User: A methionine lies on one of the strands of my target, the bacterial UPF0235 protein DMD35_15285, and a helical minibinder is modelled against it.

Target: MRVDVKGTVVRVAVHVQPRASRSEIIGQHGAALKVRLQAPPVEGAANEALVRLLADSLGVPQRSVRVVAGAISRSKMVEVEGTTEDAVRALALPRNVTRRRSDG

Starting binder: ESELEREYWDLMLQMVPFVEAMMARLRRAGMSAAAARAVANRRAMAYEPRAEELMRLIRRERREAGGEEAAEEEEEEEEEEEQQ

The predicted pose of the binder on its target:
């Protein structure tokens, strides 16, 4: 999975599957983070669900998460402020597990 | 790693400054933030056909390399039918 850092902003490609039974981060899919959303493929609803899911997963305010390109596409580019490259890469790991081990 | 994955990433990276430049031009011309964003997002749809093609090719490449991709194949078909 590729992650780009631009100043204090972390940038990641996200591939969205709408109309899922629940919203969840699936893992890495090619260069992108695959996400399922319990929302119709309507511009406002899907993007809002995506922003909420990522903000909650990364522990940042929702306004720190922005869909900067592809807002009406399944392939979206997302920028997150106030997070780290490592935190974003960790989203691709197995669900239900957050990285909380002490630094080794 | 694969050339297809690099091409997908490069395409997605190109889309960001495209949208930003479009929004900046429209805002300078007096368009509201909401209207400029809607126009820029619609123009960025030009990237979608190639992004989806690359994603399908990447899935095929992984399937041919691994052989254990049946669940992803079913998911891909569901997504494709849902969008059509």
């Amino acid at each position: 999975m590729r992650v780009d850092v631009k100043g204090t902003v972390v940038r990641v490609a996200v591939h969205v599957q709408p109309r899922a039974s629940r919203s969840e981060i699936i893992g890495q899919h090619g260069a992108a983070l695959k996400v399922r959303l319990q929302a119709p493929p309507v511009e406002g609803a899907a993007n809002e669900a995506l922003v909420r899911l990522l903000a909650d997963s990364l522990g940042v305010p929702q306004r720190s998460v922005r869909v900067v390109a592809g807002a009406i596409s399944r392939s979206k580019m997302v920028e997150v402020e106030g997070t780290t490259e490592d935190a974003v890469r960790a989203l691709a790991l197995p669900r239900n597990v957050t990285r909380r081990r002490s630094d080794g | 790693e694969s050339e297809l994955e690099r091409e997908y990433w490069d395409l997605m990276l190109q889309m960001v400054p495209f949208v930003e430049a479009m929004m900046a031009r429209l805002r300078r011309a007096g368009m509201s933030a909401a209207a400029a964003r809607a126009v820029a997002n619609r123009r960025a749809m030009a990237y979608e056909p190639r992004a989806e093609e690359l994603m399908r090719l990447i899935r095929r490449e992984r399937r041919e390399a691994g052989g254990e991709e049946a669940a992803e194949e079913e998911e891909e078909e569901e997504e494709e039918e849902e969008q059509q």

How do they meet?

Model: That methionine is Met77. The binder's first helix covers it and the neighboring strands, while the second runs past target His29 and the loop bearing Ile72. All structures and binding outcomes here are computed predictions, not measurements. Each variant is built on and compared with the template, the best design so far.

User: Binder Glu20, in the first helix, pairs with target Lys6 but lies near target Glu79. Binder Glu48, in the second, rests on target Ser73. Is E20P/E48R likely to strengthen binding?

Model: No, it is predicted to weaken it greatly, and no reliable bound arrangement emerges. Proline may disrupt the helix, and arginine may be repelled by target Arg74, but this variant cannot separate the two.

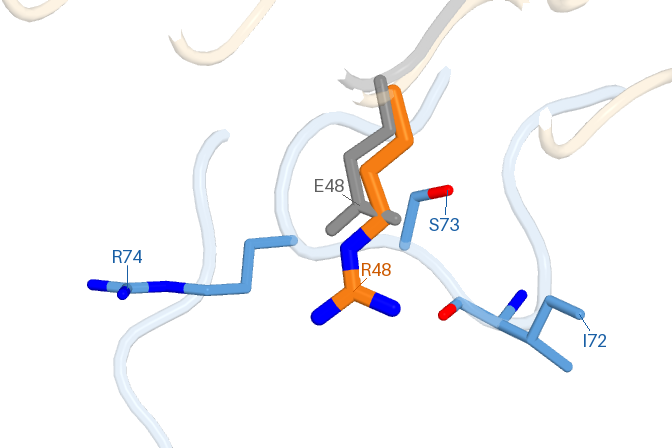
E48R is overlaid on the template's pose, with the old side chain gray, the new one orange, and target Ile72, Ser73 and Arg74 blue. These views use one predicted model apiece and draw its polar contacts as dashes; the discussion ignores those that don't recur across predictions.

User: What's the verdict on E48D, which shortens that same side chain against target Ser73?

Model: Unfavorable: much weaker predicted binding, again without a dependable pose. The charge is unchanged, so glutamate's reach or its greater tendency to form a helix probably matters.

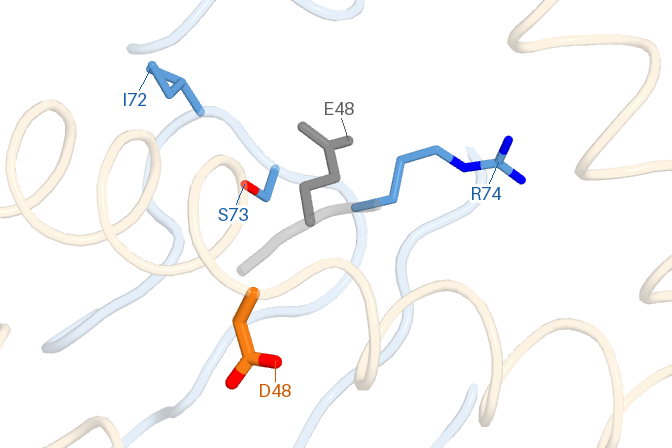
E48D is overlaid on the template's pose beside target Ile72, Ser73 and Arg74.

User: Glu1, at the binder's tip, grazes target Arg2, and Glu52, in its second helix, hydrogen-bonds to target Ser75. Does E1F/E52N make a weaker binder?

Model: Yes, a weaker one, as modelled. Phe1 still only grazes Arg2, Asn52 hardly reaches Ser75, and the binder shifts, separating its Tyr8 and Met12 from target Ala32 and Ala13. The lost hydrogen bond is a plausible cause, though neither substitution is isolated.

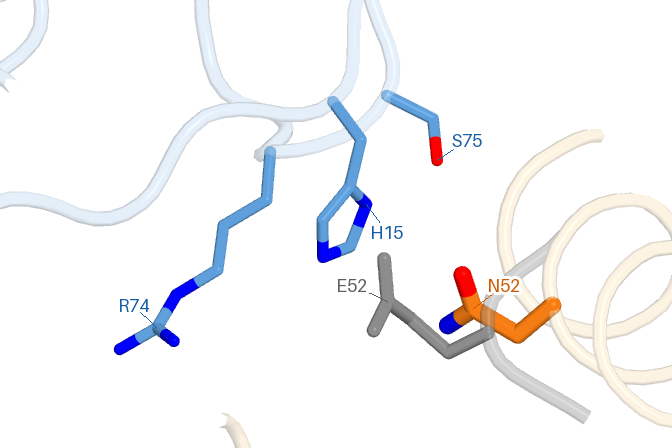
E52N is shown with target His15, Arg74 and Ser75.

User: Binder Glu5, in the first helix, lies against target Gly30, and Glu75, in the third, brushes target Gln17. Will the target be bound less tightly after E5Q/E75A?

Model: No, about as tightly in the prediction, so the template stays. Gln5 keeps the Gly30 contact, and Ala75 has no lasting partner. Neither negative charge seems necessary.

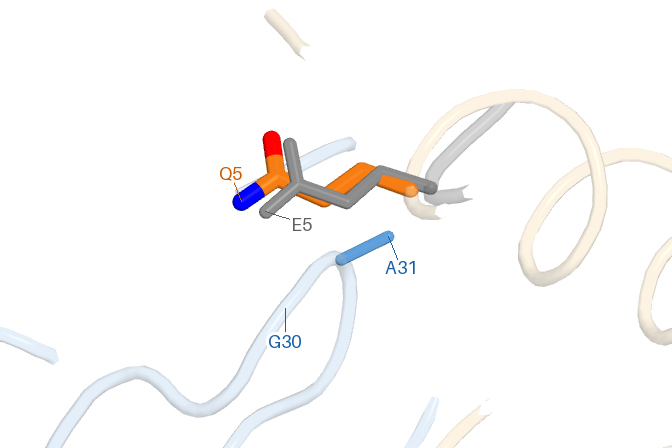
E5Q appears beside target Gly30 and Ala31.

User: Binder Gln83, near the end of the third helix, makes no consistent contact. Is binding impaired by E75A/Q83A, which also removes the glutamate near target Gln17?

Model: No, it is expected to be preserved. Neither alanine engages the target, suggesting that these positions contribute little. Neither is carried forward.

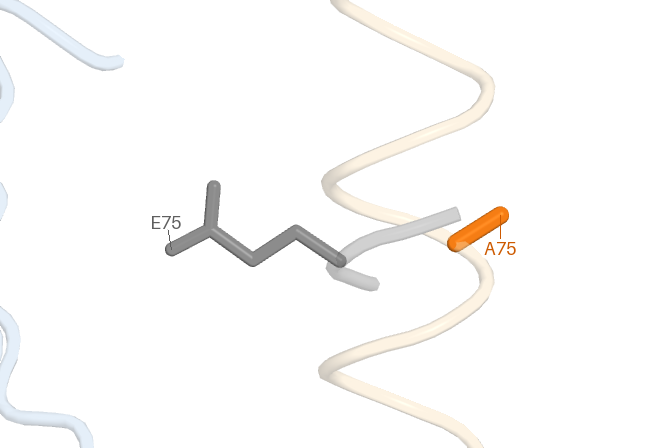
E75A is shown with the old binder overlaid on the new pose and no target residue close enough to draw.

User: In the binder's first helix, Trp9 covers target Arg2, Val3, Asp4, Val12, Ala13 and Met77, while Met12 nestles against target Ala13, Ser75, Lys76 and Met77. Is W9Q/M12Y likely to strengthen binding?

Model: No, predicted binding falls sharply, and the binder finds no convincing placement. Glutamine lacks tryptophan's broad nonpolar face, and a rigid tyrosine ring may not fit where flexible methionine does. Either or both could be responsible.

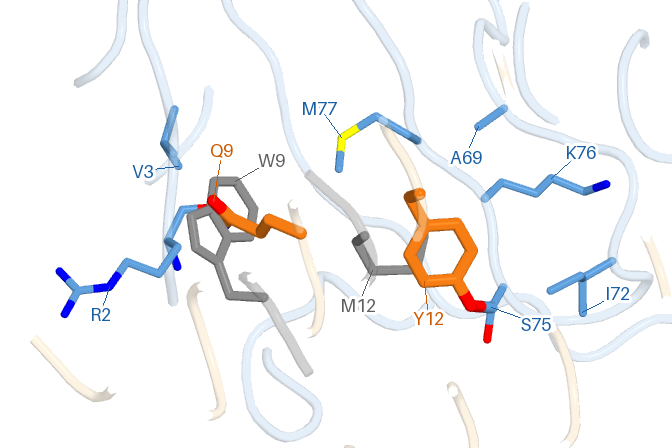
W9Q/M12Y is shown with target Arg2, Val3, Ala69, Ile72, Ser75, Lys76 and Met77.

User: Arg62, in the binder's second helix, skims target His29 and Gly30. What's the verdict on R62E?

Model: Indifferent: no real change in computed binding, so arginine stays. Glu62 hydrogen-bonds to the Gly30 backbone, but binder Val16, Val19 and Glu20 lose contacts with target Val68, Ala69 and Lys6, respectively. Gains and losses may cancel.

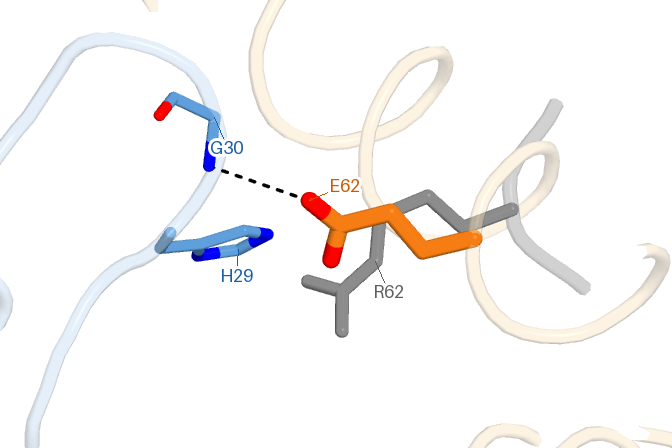
R62E appears beside target His29 and Gly30.

User: Returning to binder Glu48, which rests on target Ser73, does E48R alone make a weaker binder?

Model: Yes, a far weaker one in the prediction. Arg48 only brushes target Ile72, and the binder moves, loosening contacts made by its Tyr8, Met12 and Met15. So arginine does harm even without the proline. Taken with the aspartate result, this suggests that the position needs glutamate's shape, and perhaps its charge near target Arg74.

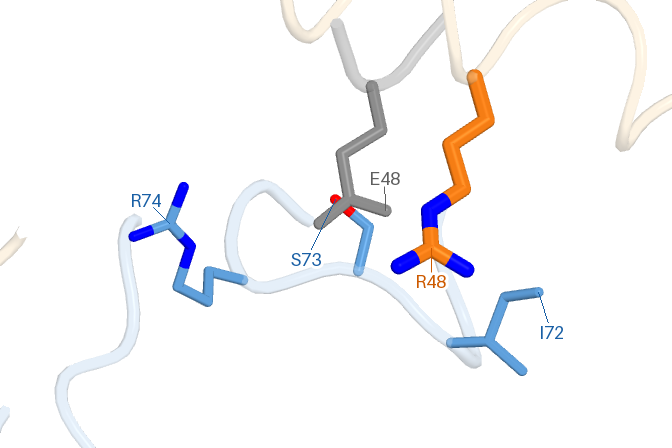
E48R is shown with target Ile72, Ser73 and Arg74.

User: Binder Glu5 lies against target Gly30. Will the target be bound less tightly after E5S?

Model: No, more tightly, as modelled, and this variant becomes the template. Ser5 keeps the Gly30 contact and adds a hydrogen bond to the backbone of target Ala31. Binder Glu1 and Trp9 also settle against target Arg2 and Ala31, respectively. Since glutamine here brings no evident gain, the benefit probably comes from a short side chain placing its hydroxyl by the backbone, more than from removing a charge.

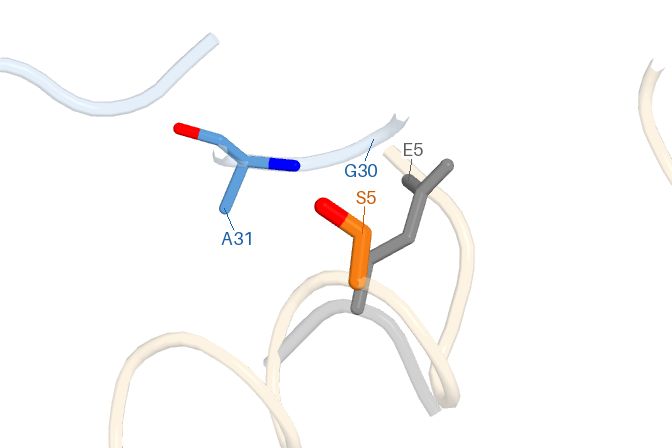
E5S appears beside target Gly30 and Ala31.

User: In this template, binder Arg62 leans on target His29. Is binding impaired by R62K?

Model: No, predicted binding is preserved, and the template is unchanged. Lys62 makes only glancing contact with target Gln28 and His29, while binder Met55 gains a backbone hydrogen bond to His29. With either charge tolerated, position 62 seems undemanding.

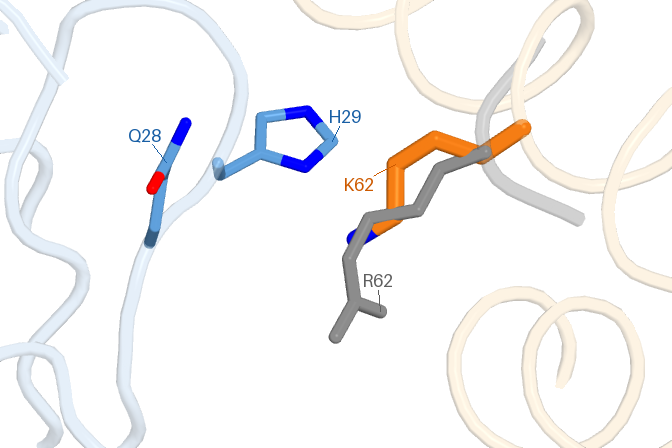
R62K is shown with target Gln28 and His29.

User: Binder Tyr8, in the first helix, sits against target Ala32 and Ser75 and hydrogen-bonds to the latter. Binder Glu77, in the third, touches target Gln17 and forms a salt bridge with target Lys34. Is Y8W/E77H likely to strengthen binding?

Model: No, it is predicted to weaken it. Trp8 keeps the tyrosine's contacts and adds target Ala13 and Ala31, but His77 has no stable partner. The lost salt bridge may outweigh the extra packing, or the larger ring may fit less comfortably.

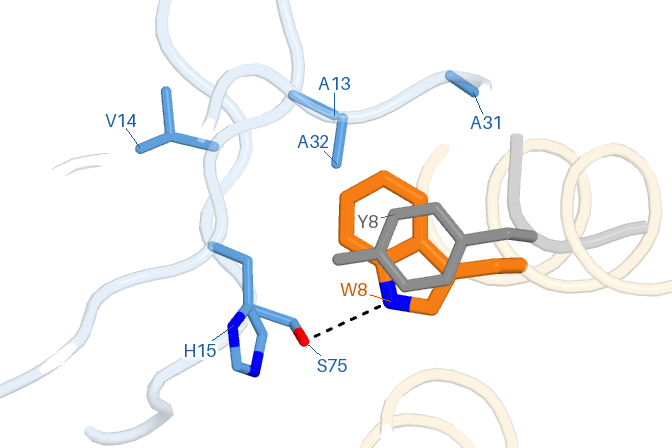
Y8W is shown with target Ala13, Val14, His15, Ala31, Ala32 and Ser75.

User: What's the verdict on Y8E, replacing that same tyrosine against target Ala32 and Ser75?

Model: Unfavorable: far weaker computed binding, with no trustworthy pose. The likely cost is removing an aromatic ring and putting a charge against a largely nonpolar patch.

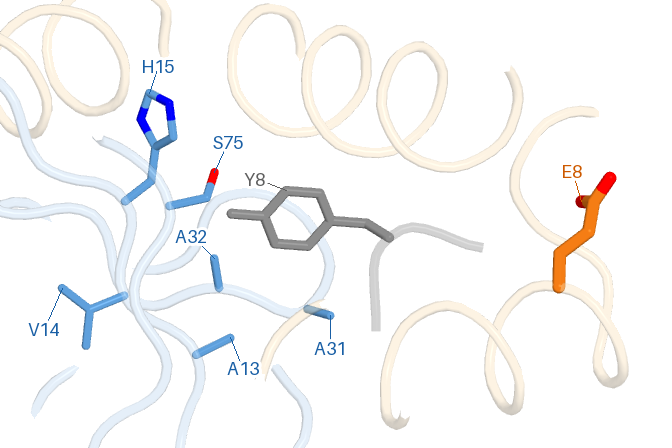
Y8E is overlaid on the template's pose beside target Ala13, Val14, His15, Ala31, Ala32 and Ser75.

User: In the binder's second helix, Ala38 has no regular target contact, and Asn41 just reaches target Ala71 and Ile72. Does A38R/N41D make a weaker binder?

Model: Not weaker; it is predicted to be stronger, and both substitutions join the template. Asp41 now rests on Ala71, while Arg38 makes no lasting contact. That small change hardly explains the gain. Opposite charges a turn apart might steady the helix, but neither substitution can be credited alone.

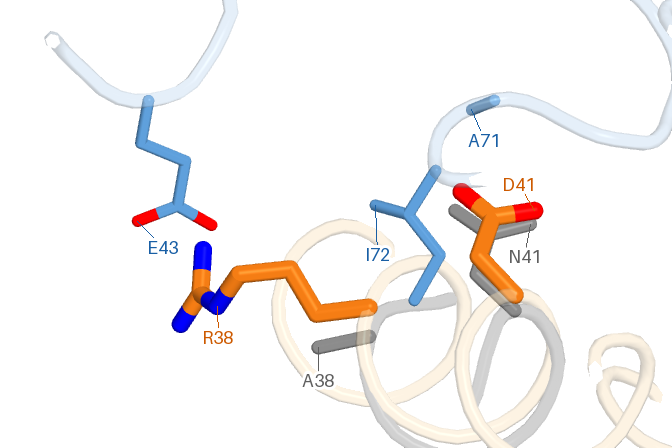
A38R/N41D is shown with target Glu43, Ala71 and Ile72.

User: Met15, in the binder's first helix, lies over target Ala69 and Gly70. Will the target be bound less tightly after M15Y?

Model: Yes, much less tightly in the prediction. Tyr15 keeps both contacts and even hydrogen-bonds to target Ser73, while binder Trp9 trades target Val12 for Ala31. These contacts don't account for so large a drop, though the stiff ring may sit poorly against the loop.

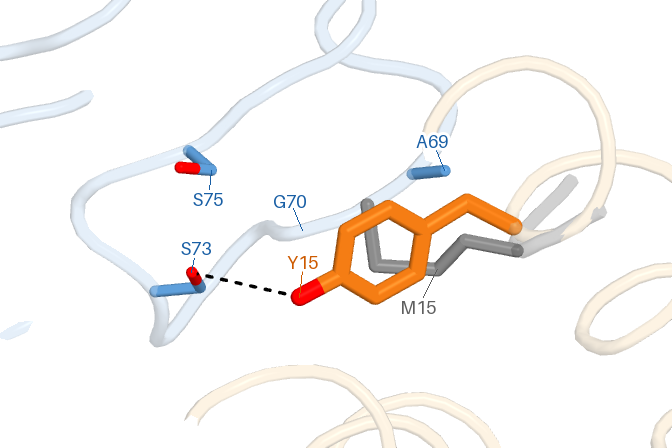
M15Y appears beside target Ala69, Gly70, Ser73 and Ser75.

User: Binder Ser5 touches target Gly30 and bonds to the Ala31 backbone, while binder Ala44, in the second helix, has no consistent target partner. Is binding impaired by S5T/A44G?

Model: Yes, severely, as modelled. Thr5 only skims Ala31, without the hydrogen bond, and binder Arg37 loses its bond to the backbone of target Val67. Threonine's extra methyl may crowd the loop, and glycine may loosen the second helix; their shares are unknown.

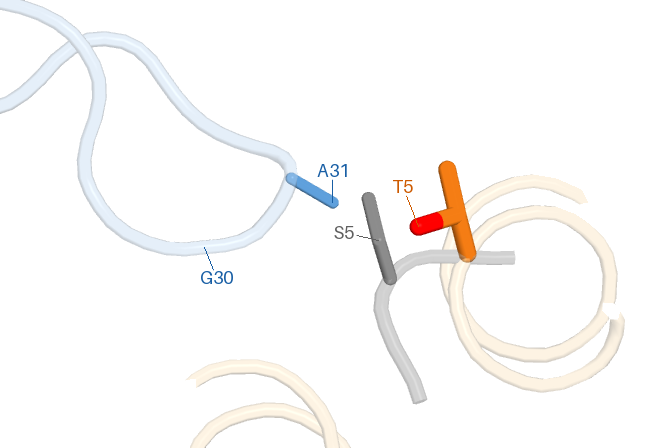
S5T is shown with target Gly30 and Ala31.

User: Glu1, at the binder's tip, now lies against target Arg2 in a salt bridge. Is E1D likely to strengthen binding?

Model: No, the prediction is neutral, so glutamate stays. The shorter Asp1 has no persistent contact, while binder Val16 picks up target Val68. A salt bridge at a flexible chain end is probably worth little.

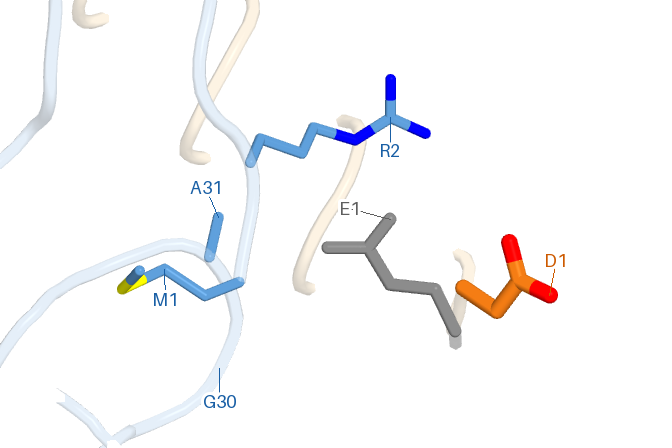
E1D appears with target Met1, Arg2, Gly30 and Ala31.

User: Which design is best overall?

Model: The one carrying E5S/A38R/N41D. It is predicted to bind far better than the starting binder, with a confidently modelled interface.

Final binder: ESELSREYWDLMLQMVPFVEAMMARLRRAGMSAAAARRVADRRAMAYEPRAEELMRLIRRERREAGGEEAAEEEEEEEEEEEQQ

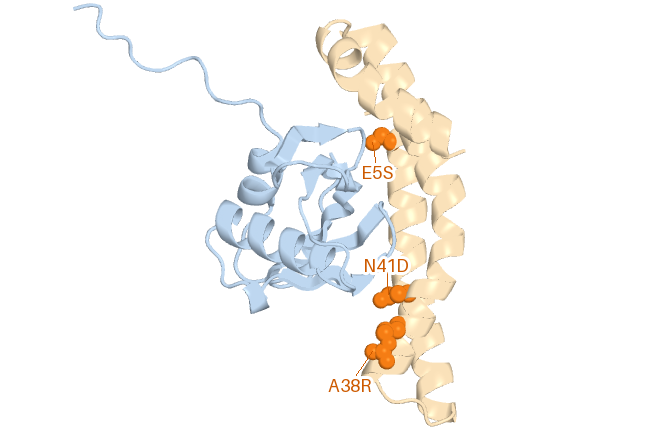
The whole final complex is shown with the target pale blue, the binder pale orange, and the side chains changed by E5S/A38R/N41D as orange spheres.

User: What does this target want from a binder?

Model: The predictions favor a nonpolar helical face over the strands around target Ala13 and Met77. Binder Tyr8 and Trp9 supply the aromatic rings, and Met12 and Met15 the flexible packing. At the edge, a small serine at binder position 5 suits the backbone of target Ala31.

On the second helix, they favor full-length glutamates: Glu48 against target Ser73, and Glu52, which in the final design bonds to target His15 and Arg74. Binder Arg38 and Asp41 help when introduced together, and Glu77 may be worth keeping. Binder positions 62, 75 and 83 look tolerant, and position 1 accepts aspartate.

They disfavor aspartate or arginine at 48, glutamate at 8 and tyrosine at 15. Replacing Trp9 and Met12 together also fares badly, as do the paired substitutions that put proline or glycine into a helix. An added hydrogen bond or extra packing does not by itself promise stronger predicted binding.